# Mutating a nanobody against a bacterial SH3b domain

The starting design is a nanobody whose CDR3 loop lies along a strand of its target, an SH3b domain-containing protein from Pseudomonadota. Nothing here comes from an assay: structures and effects on binding are all computed.

Target sequence: MKHGFLRLILACSAASASFAAPALEYKSLADNAILYDAGSTKAQPQFILLKGTPVEVIVTVDKWLKVREQGGGMGWVERGSISDSQQVIVSAATADVRQRAEESAPLVFQGSKGLLLEVLEKPVGAWLKVRHRDGQSGYVSLKSVWGI

Starting nanobody: EVQLVESGGGLVQPGGSLRLSCAASGFTFSSSWMSWVRQAPGKGLEWIGRISPGGSTGYNPSLKSLVTISRDNSKNTLYLQMNSLRAEDTATYYCARIEDPNPDSEYPIRYKIDYWGQGTTVTVSS

The predicted pose of the binder on its target:
């Protein structure tokens, strides 16, 4: 967010500081789901997405959501497939999860690409508090995860 | 031309067992990742599980105790063994070819479907 913002600020003086950008929301799947090429259970299935997978919600139409998955593929899932619980996925080869929100903090654990982590709190700066399914928690850099 | 043809469906009593087959042609089956999905009447598709070219399996946790996926690469055939069948297992069962989910990931969370068959119907009823 910060970098792209800076290039435009100033052309736009007062407006640049208080953008009301229409945020595409990230949601996570409540259960395993199929991503279809249209909003119908008779449409072509494109992806099998596993429980907890984060998706970016683009459009909501009746009982269907058009979403983008991590790899950039787009399609439709049933509205009932979405959880209130938010998760992120490790997108880097390795993500360091630390005791505190700083790079010098002791490591709690490392996650490899594809690991799902439950989001515990809104991001603070470049850090996100997360919990592993085994109960360990800590802080991960936002640049190492996708889905928030 | 890729073809996946499911067979072995039919009527079975509750508590019974059934093995479904999927005959594959038009591609190198022995190097492909495969999956089973099903669709109960009036419902969306439900993922059952998947199998790697070498036979490593992963299952939907809600079905894991009821199903076994296997393959015979010499016969270009994928199998689904189902046991202790219940009325809720009534569905059309499809085999699907999926892309390699990511060889660098320990935790695959998605499978892209690139082809799937016409299905075979299983009815569990007394």
């Amino acid at each position: 967010m910060k970098h792209g913002f800076l290039r435009l600020i100033l052309a736009c003086s007062a407006a640049s500081a208080s953008f009301a950008a229409p945020a595409l929301e990230y949601k996570s799947l409540a259960d395993n789901a199929i991503l279809y090429d249209a909003g119908s259970t008779k449409a072509q299935p494109q992806f099998i997405l596993l429980k907890g997978t984060p998706v970016e919600v683009i459009v909501t139409v009746d009982k269907w959501l058009k979403v983008r998955e991590q790899g950039g593929g787009m399609g439709w899932v049933e509205r009932g497939s979405i959880s209130d619980s938010q998760q992120v996925i490790v997108s880097a080869a390795t993500a360091d999860v630390r005791q505190r929100a700083e790079e010098s903090a002791p490591l709690v654990f490392q996650g490899s690409k594809g690991l799902l982590l439950e989001v515990l709190e809104k991001p603070v700066g470049a850090w996100l508090k997360v919990r592993h399914r085994d109960g360990q928690s800590g802080y991960v850099s936002l640049k190492s995860v996708w889905g928030i | 031309e890729v073809q996946l043809v499911e067979s072995g469906g039919g009527l079975v009593q509750p508590g019974g067992s059934l093995r479904l087959s999927c005959a594959a042609s038009g591609f190198t089956f022995s190097s492909s990742w495969m999956s089973w999905v099903r669709q109960a009447p009036g419902k969306g598709l439900e993922w059952i599980g998947r199998i790697s070219p070498g036979g490593s399996t992963g299952y939907n946790p809600s079905l894991k105790s009821l199903v076994t996926i296997s393959r015979d690469n010499s016969k270009n055939t994928l199998y689904l063994q189902m046991n202790s069948l219940r009325a809720e297992d009534t569905a059309t069962y499809y085999c699907a070819r999926i892309e390699d989910p990511n060889p660098d990931s320990e935790y695959p969370i998605r499978y892209k479907i690139d082809y799937w068959g016409q299905g075979t119907t299983v009815t569990v009823s007394s």

Numbering is sequential along each chain, with no antibody scheme. The binder's I109, Y111 and I113 form backbone hydrogen bonds with target L50, I48 and Q46, respectively, while its R110 makes a salt bridge to target E69. Framework residues L45, W47 and W116 cover a patch that includes target I34, Y36, P45 and I48. Each round mutates the parent, the best nanobody so far.

1. What does Y107N/I109G/K112Y do, given that Y107 rests on target G114 and L115, I109 on target T53, I89 and L116, and K112 on target F47? It is predicted to impair binding severely. No reliable pose emerges. Lost hydrophobic bulk and a floppier backbone are plausible causes, but no single mutation can be blamed.

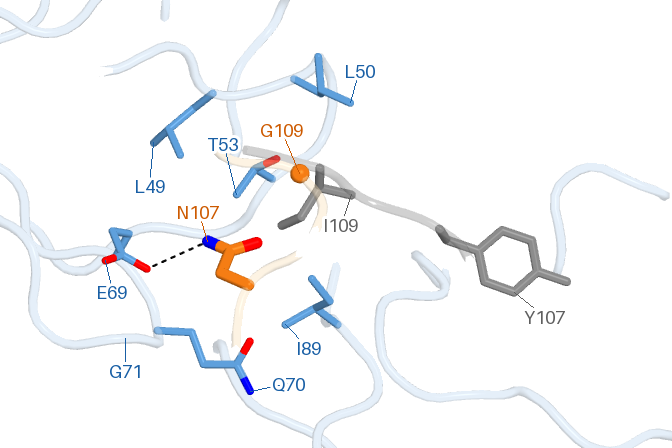
I109G and Y107N near target L50, T53 and I89, with old side chains gray, new ones orange and target residues blue. Dashes in these pictures mark polar contacts in a single prediction; the text counts only contacts that most of the models share.

2. Binder S105 hydrogen-bonds to the target's K113 backbone, Y111 covers target I48 and L50, and I113 nestles against target P45, Q46 and I48. How does S105D/Y111F/I113T fare? It is expected to hurt. F111 keeps the tyrosine's contacts, but D105 loses the hydrogen bond and T113 trades some packing for polar bonds, either of which could be costly.

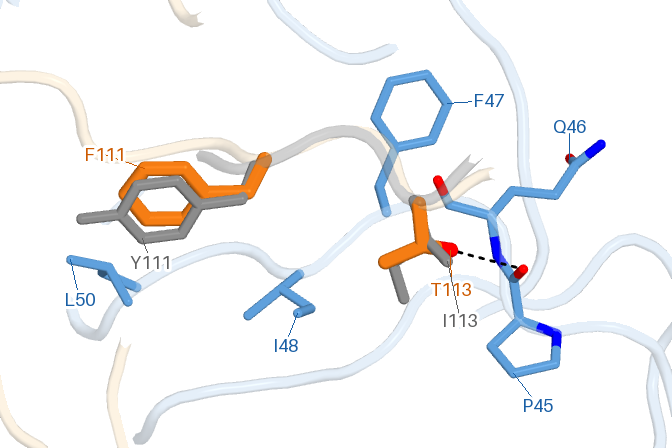
I113T and Y111F beside target P45, Q46, I48 and L50.

3. What if Y111N/I113N puts amides in place of the two CDR3 side chains covering target I48? A large loss of binding is predicted. The nanobody cannot be placed with confidence, perhaps because small polar groups make poor partners for this hydrophobic surface.

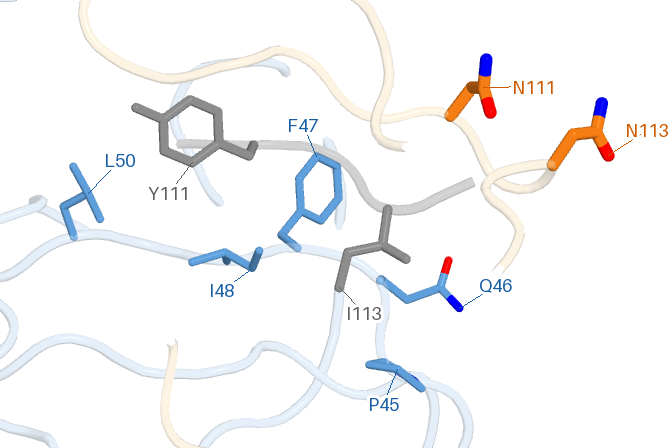
Y111N and I113N, laid onto the parent's pose, with target P45 through I48 and L50.

4. And I113K alone, at the position touching target P45, Q46 and I48? This is expected to hurt badly. Again no dependable pose results, suggesting that a charge is hard to accommodate where isoleucine packs.

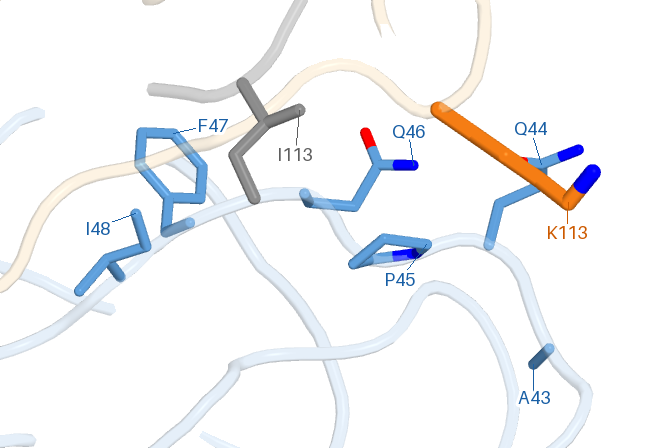
I113K, laid onto the parent's pose, with target A43 through I48.

5. Binder P108 only grazes target L50. What follows when S105K/P108L/Y111F changes it along with the serine bonded to target K113 and the tyrosine over target I48? Predicted binding is sharply impaired. K105 has no lasting contact, while L108 and F111 touch what their predecessors did. Round 2 shares Y111F and suffers less, so suspicion falls on the lost proline or on lysine near the target's positive K113.

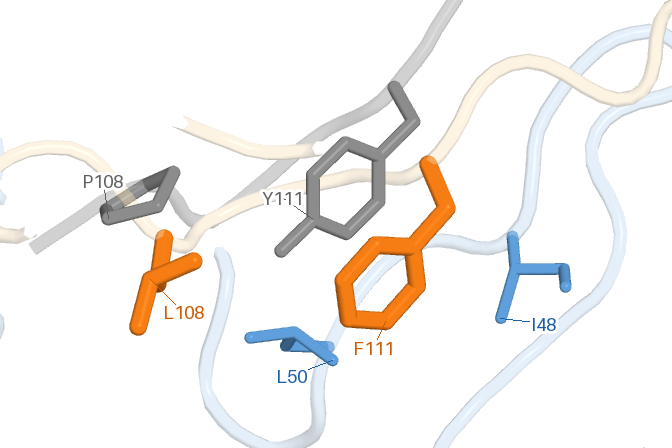
Y111F and P108L beside target I48 and L50.

6. How about Y107N/Y111I, replacing one ring on target G114 and L115 and another on target I48 and L50? The pair is expected to hurt greatly. N107 keeps its packing and adds hydrogen bonds to target S112 and K113, but binder I111 and W47 both fail to cover target L50. Exposing that leucine may outweigh the new bonds.

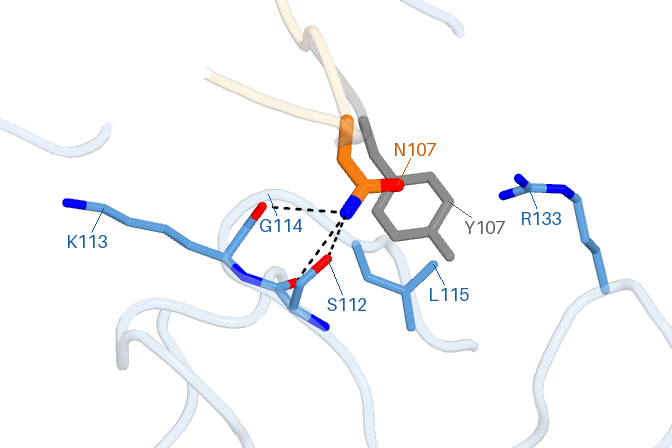
Y107N with target S112 through L115 and R133.

7. Suppose Y107N/I113L pairs that asparagine with a change to the isoleucine on target P45, Q46 and I48: what then? It is predicted to impair binding. N107 bonds to target S112, and L113 keeps its backbone bond but packs only against target I48. Side-chain shape may matter here, though neither mutation is isolated.

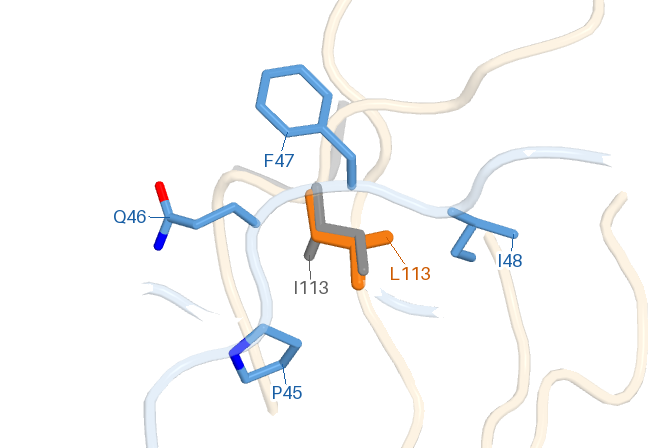
I113L with target P45 through I48.

8. What comes of S105R/I109L/I113T, which alters the serine bonded to target K113, the isoleucine against target T53, I89 and L116, and the isoleucine against target P45? It is expected to hurt severely. R105 merely brushes target I89, T113 again turns to polar bonds, and L109 loses both its packing and its backbone bonds. That loosened end of the strand pairing probably contributes.

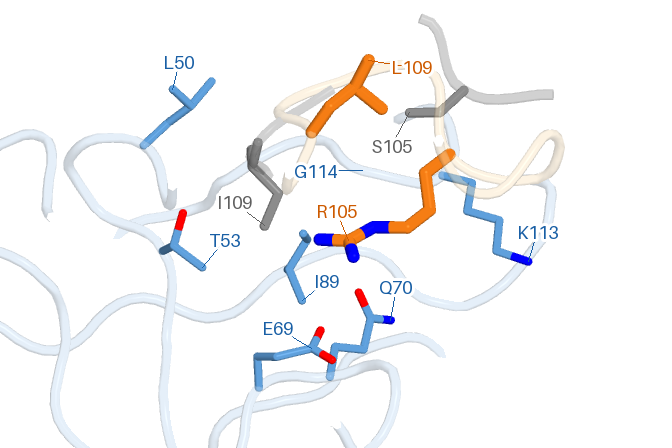
I109L and S105R near target L50, T53, I89 and K113.

9. Neither S52 in CDR2 nor P103 in CDR3 touches the target consistently. What is the effect of S52K/P103S? It is predicted to improve binding, and the variant becomes the parent. The new residues make no stable contact either, so the reason is unclear. The loop may shift, since binder N102 now meets target K113, I109 adds packing against target L50, and R110 bonds to target Q70.

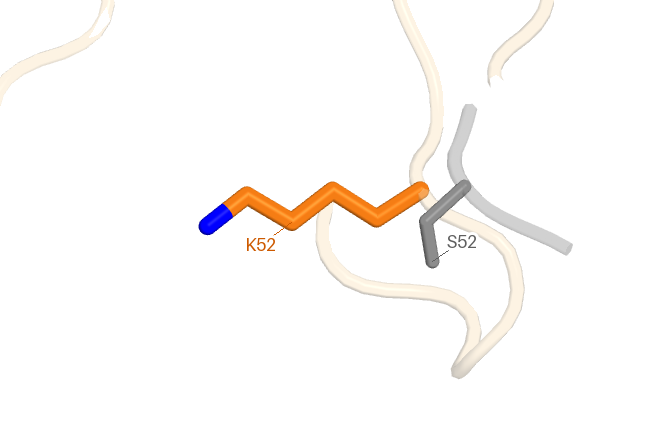
S52K, with no target residue close enough to draw.

10. Binder I109 now lies against target L50, T53, I89 and L116. How does I109Y do? A steep drop in binding is predicted. Tyrosine keeps the backbone bond but stops packing against target L50 and L116, while binder N102, E106 and Y107 lose contacts along target S112 to G114. In this parent, the ring appears to displace the loop.

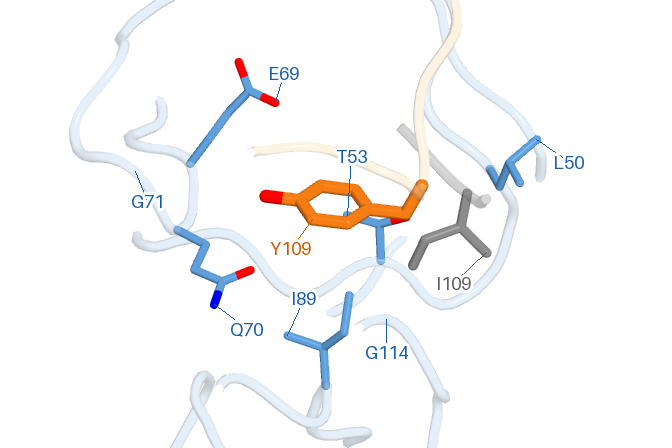
I109Y among target L50, T53, Q70 and I89.

11. What about S105G/I109Y, which changes the same isoleucine and a serine that now only skims target K113? It is expected to hurt, though less than I109Y alone. Y109 reaches target Q70 and G71, but the same neighboring contacts vanish. Glycine's flexibility may ease some strain.

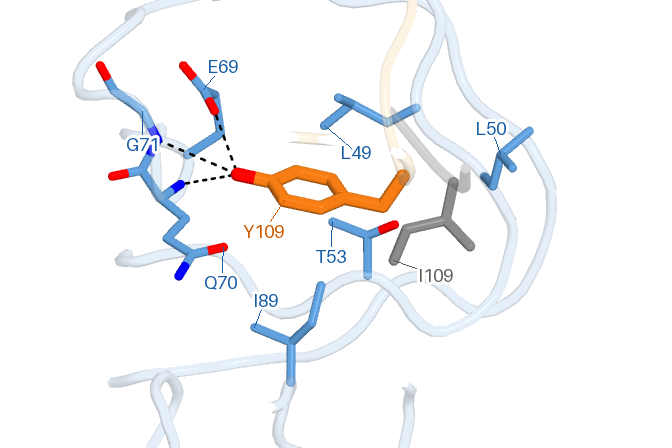
I109Y with target L50, T53, Q70, G71 and I89.

12. Binder E99 has no lasting target contact, and P101 just brushes target F47. Where does E99I/P101L/I109Y land, changing both along with the isoleucine on target I89? It is expected to help, and all three mutations carry forward. L101 packs against target F47, while Y109 bonds to target Q70 and rests on target I89 and G114. Comparison with round 10 credits E99I/P101L as a pair, perhaps for adding hydrophobic contact and letting the loop accommodate the ring.

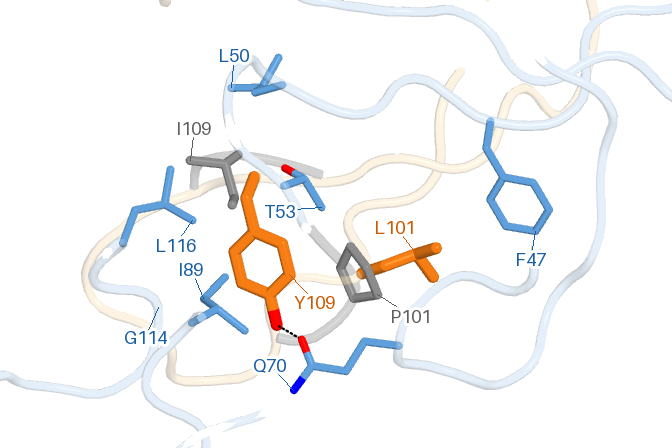
I109Y and P101L with target F47, Q70, I89 and G114.

13. What does R110Q/I113S do to a parent whose R110 pairs with target E69 and whose I113 covers target P45 and I48? It is predicted to impair binding heavily. No trustworthy pose remains, plausibly because a salt bridge and a hydrophobic anchor disappear together.

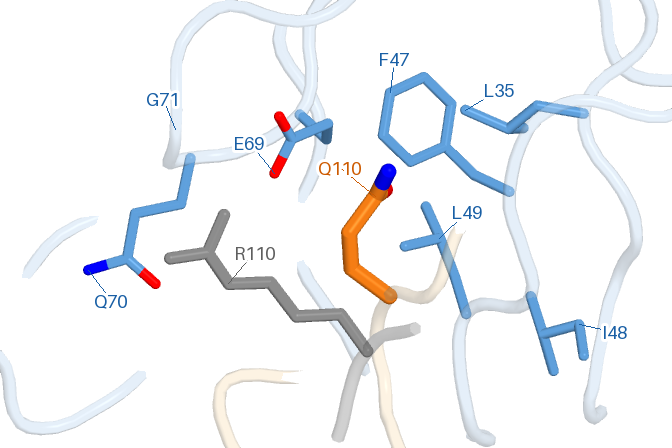
R110Q, laid onto the parent's pose, near target L49, E69 and Q70.

14. With binder Y109 against target Q70, I89 and G114, how does Y109A compare? It is expected to hurt. Alanine touches only target L50, and the position's hydrogen bonds are gone. A methyl group is probably too small to span this site.

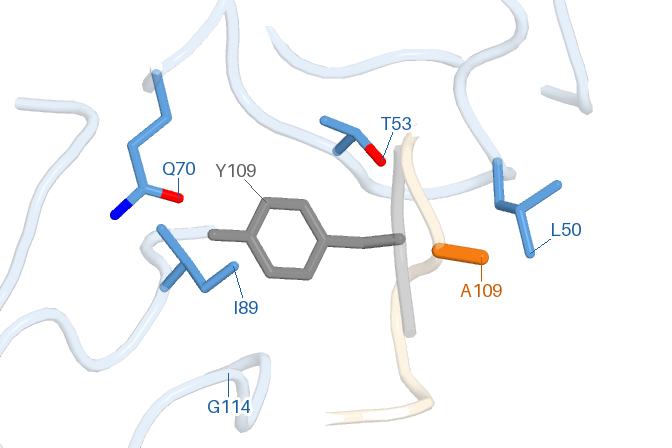
Y109A with target L50, T53, Q70, I89 and G114.

15. Binder P108 still makes only glancing contact with target L50. What happens with P108N? Binding is predicted to improve, making this the new parent. N108 is equally peripheral, but neighboring Y109 gains packing against target L50 and T53 and a bond to the target's G114 backbone, although binder E106 loses its bonds. A freer backbone may let the tyrosine settle.

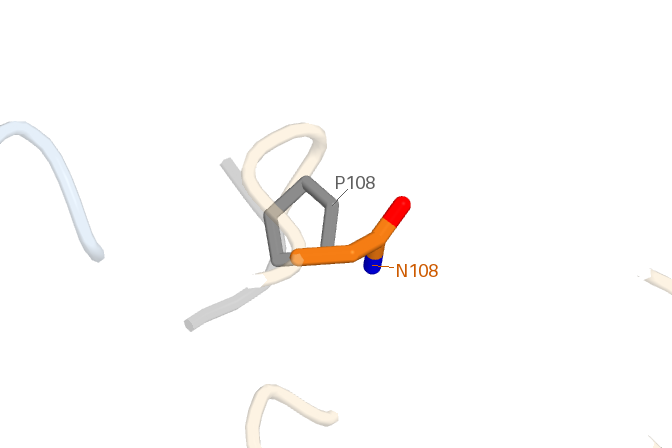
P108N, with no target residue near enough to show.

16. Binder K112 leans on target F47, so what does K112R bring? Predicted binding is essentially unchanged, and the parent stays. Arginine makes the same contact, suggesting that either long side chain can lie against the ring.

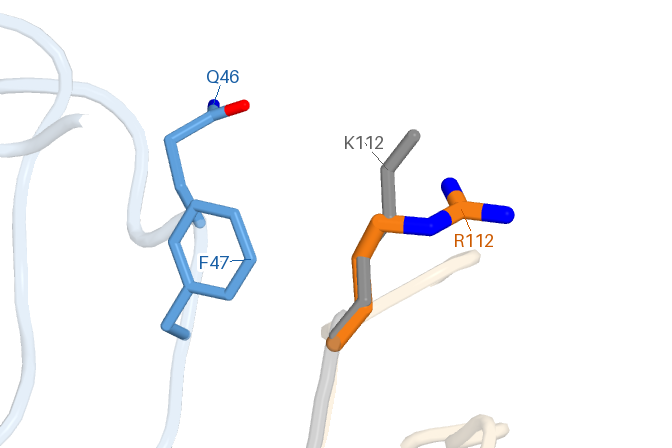
K112R beside target Q46 and F47.

The best design comes from round 15 and carries S52K/E99I/P101L/P103S/P108N/I109Y. It is predicted to bind far better than the start, with a confidently modelled interface.

Final nanobody: EVQLVESGGGLVQPGGSLRLSCAASGFTFSSSWMSWVRQAPGKGLEWIGRIKPGGSTGYNPSLKSLVTISRDNSKNTLYLQMNSLRAEDTATYYCARIIDLNSDSEYNYRYKIDYWGQGTTVTVSS

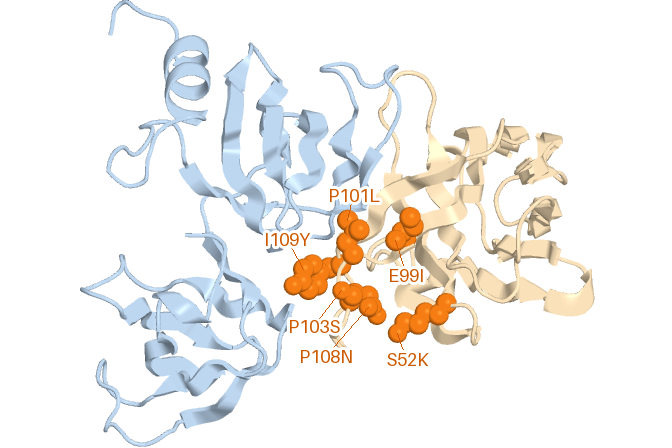
The final complex, with the target pale blue, the binder pale orange and side chains that differ from the start as orange spheres.

Against this target, the predictions favor a CDR3 whose positions 109, 111 and 113 pair with the target's backbone from Q46 to L50, supported by hydrophobic framework residues L45, W47 and W116. They favor isoleucine at 113, an aromatic ring at 111 over target I48 and L50, arginine at 110 facing target E69, and lysine or arginine at 112 against target F47. Tyrosine at 107 covers target G114 and L115, although the evidence at binder positions 107, 110 and 111 comes only from combined mutations.

Binder position 109 does best with enough bulk to reach target I89: isoleucine, or tyrosine when accompanied by E99I/P101L. Residues with little direct contact matter too, with asparagine preferred at 108 and S52K/P103S favored as a pair. The predictions argue against lysine or small polar residues at 113, tiny side chains at 109, and installing tyrosine there without the supporting loop changes.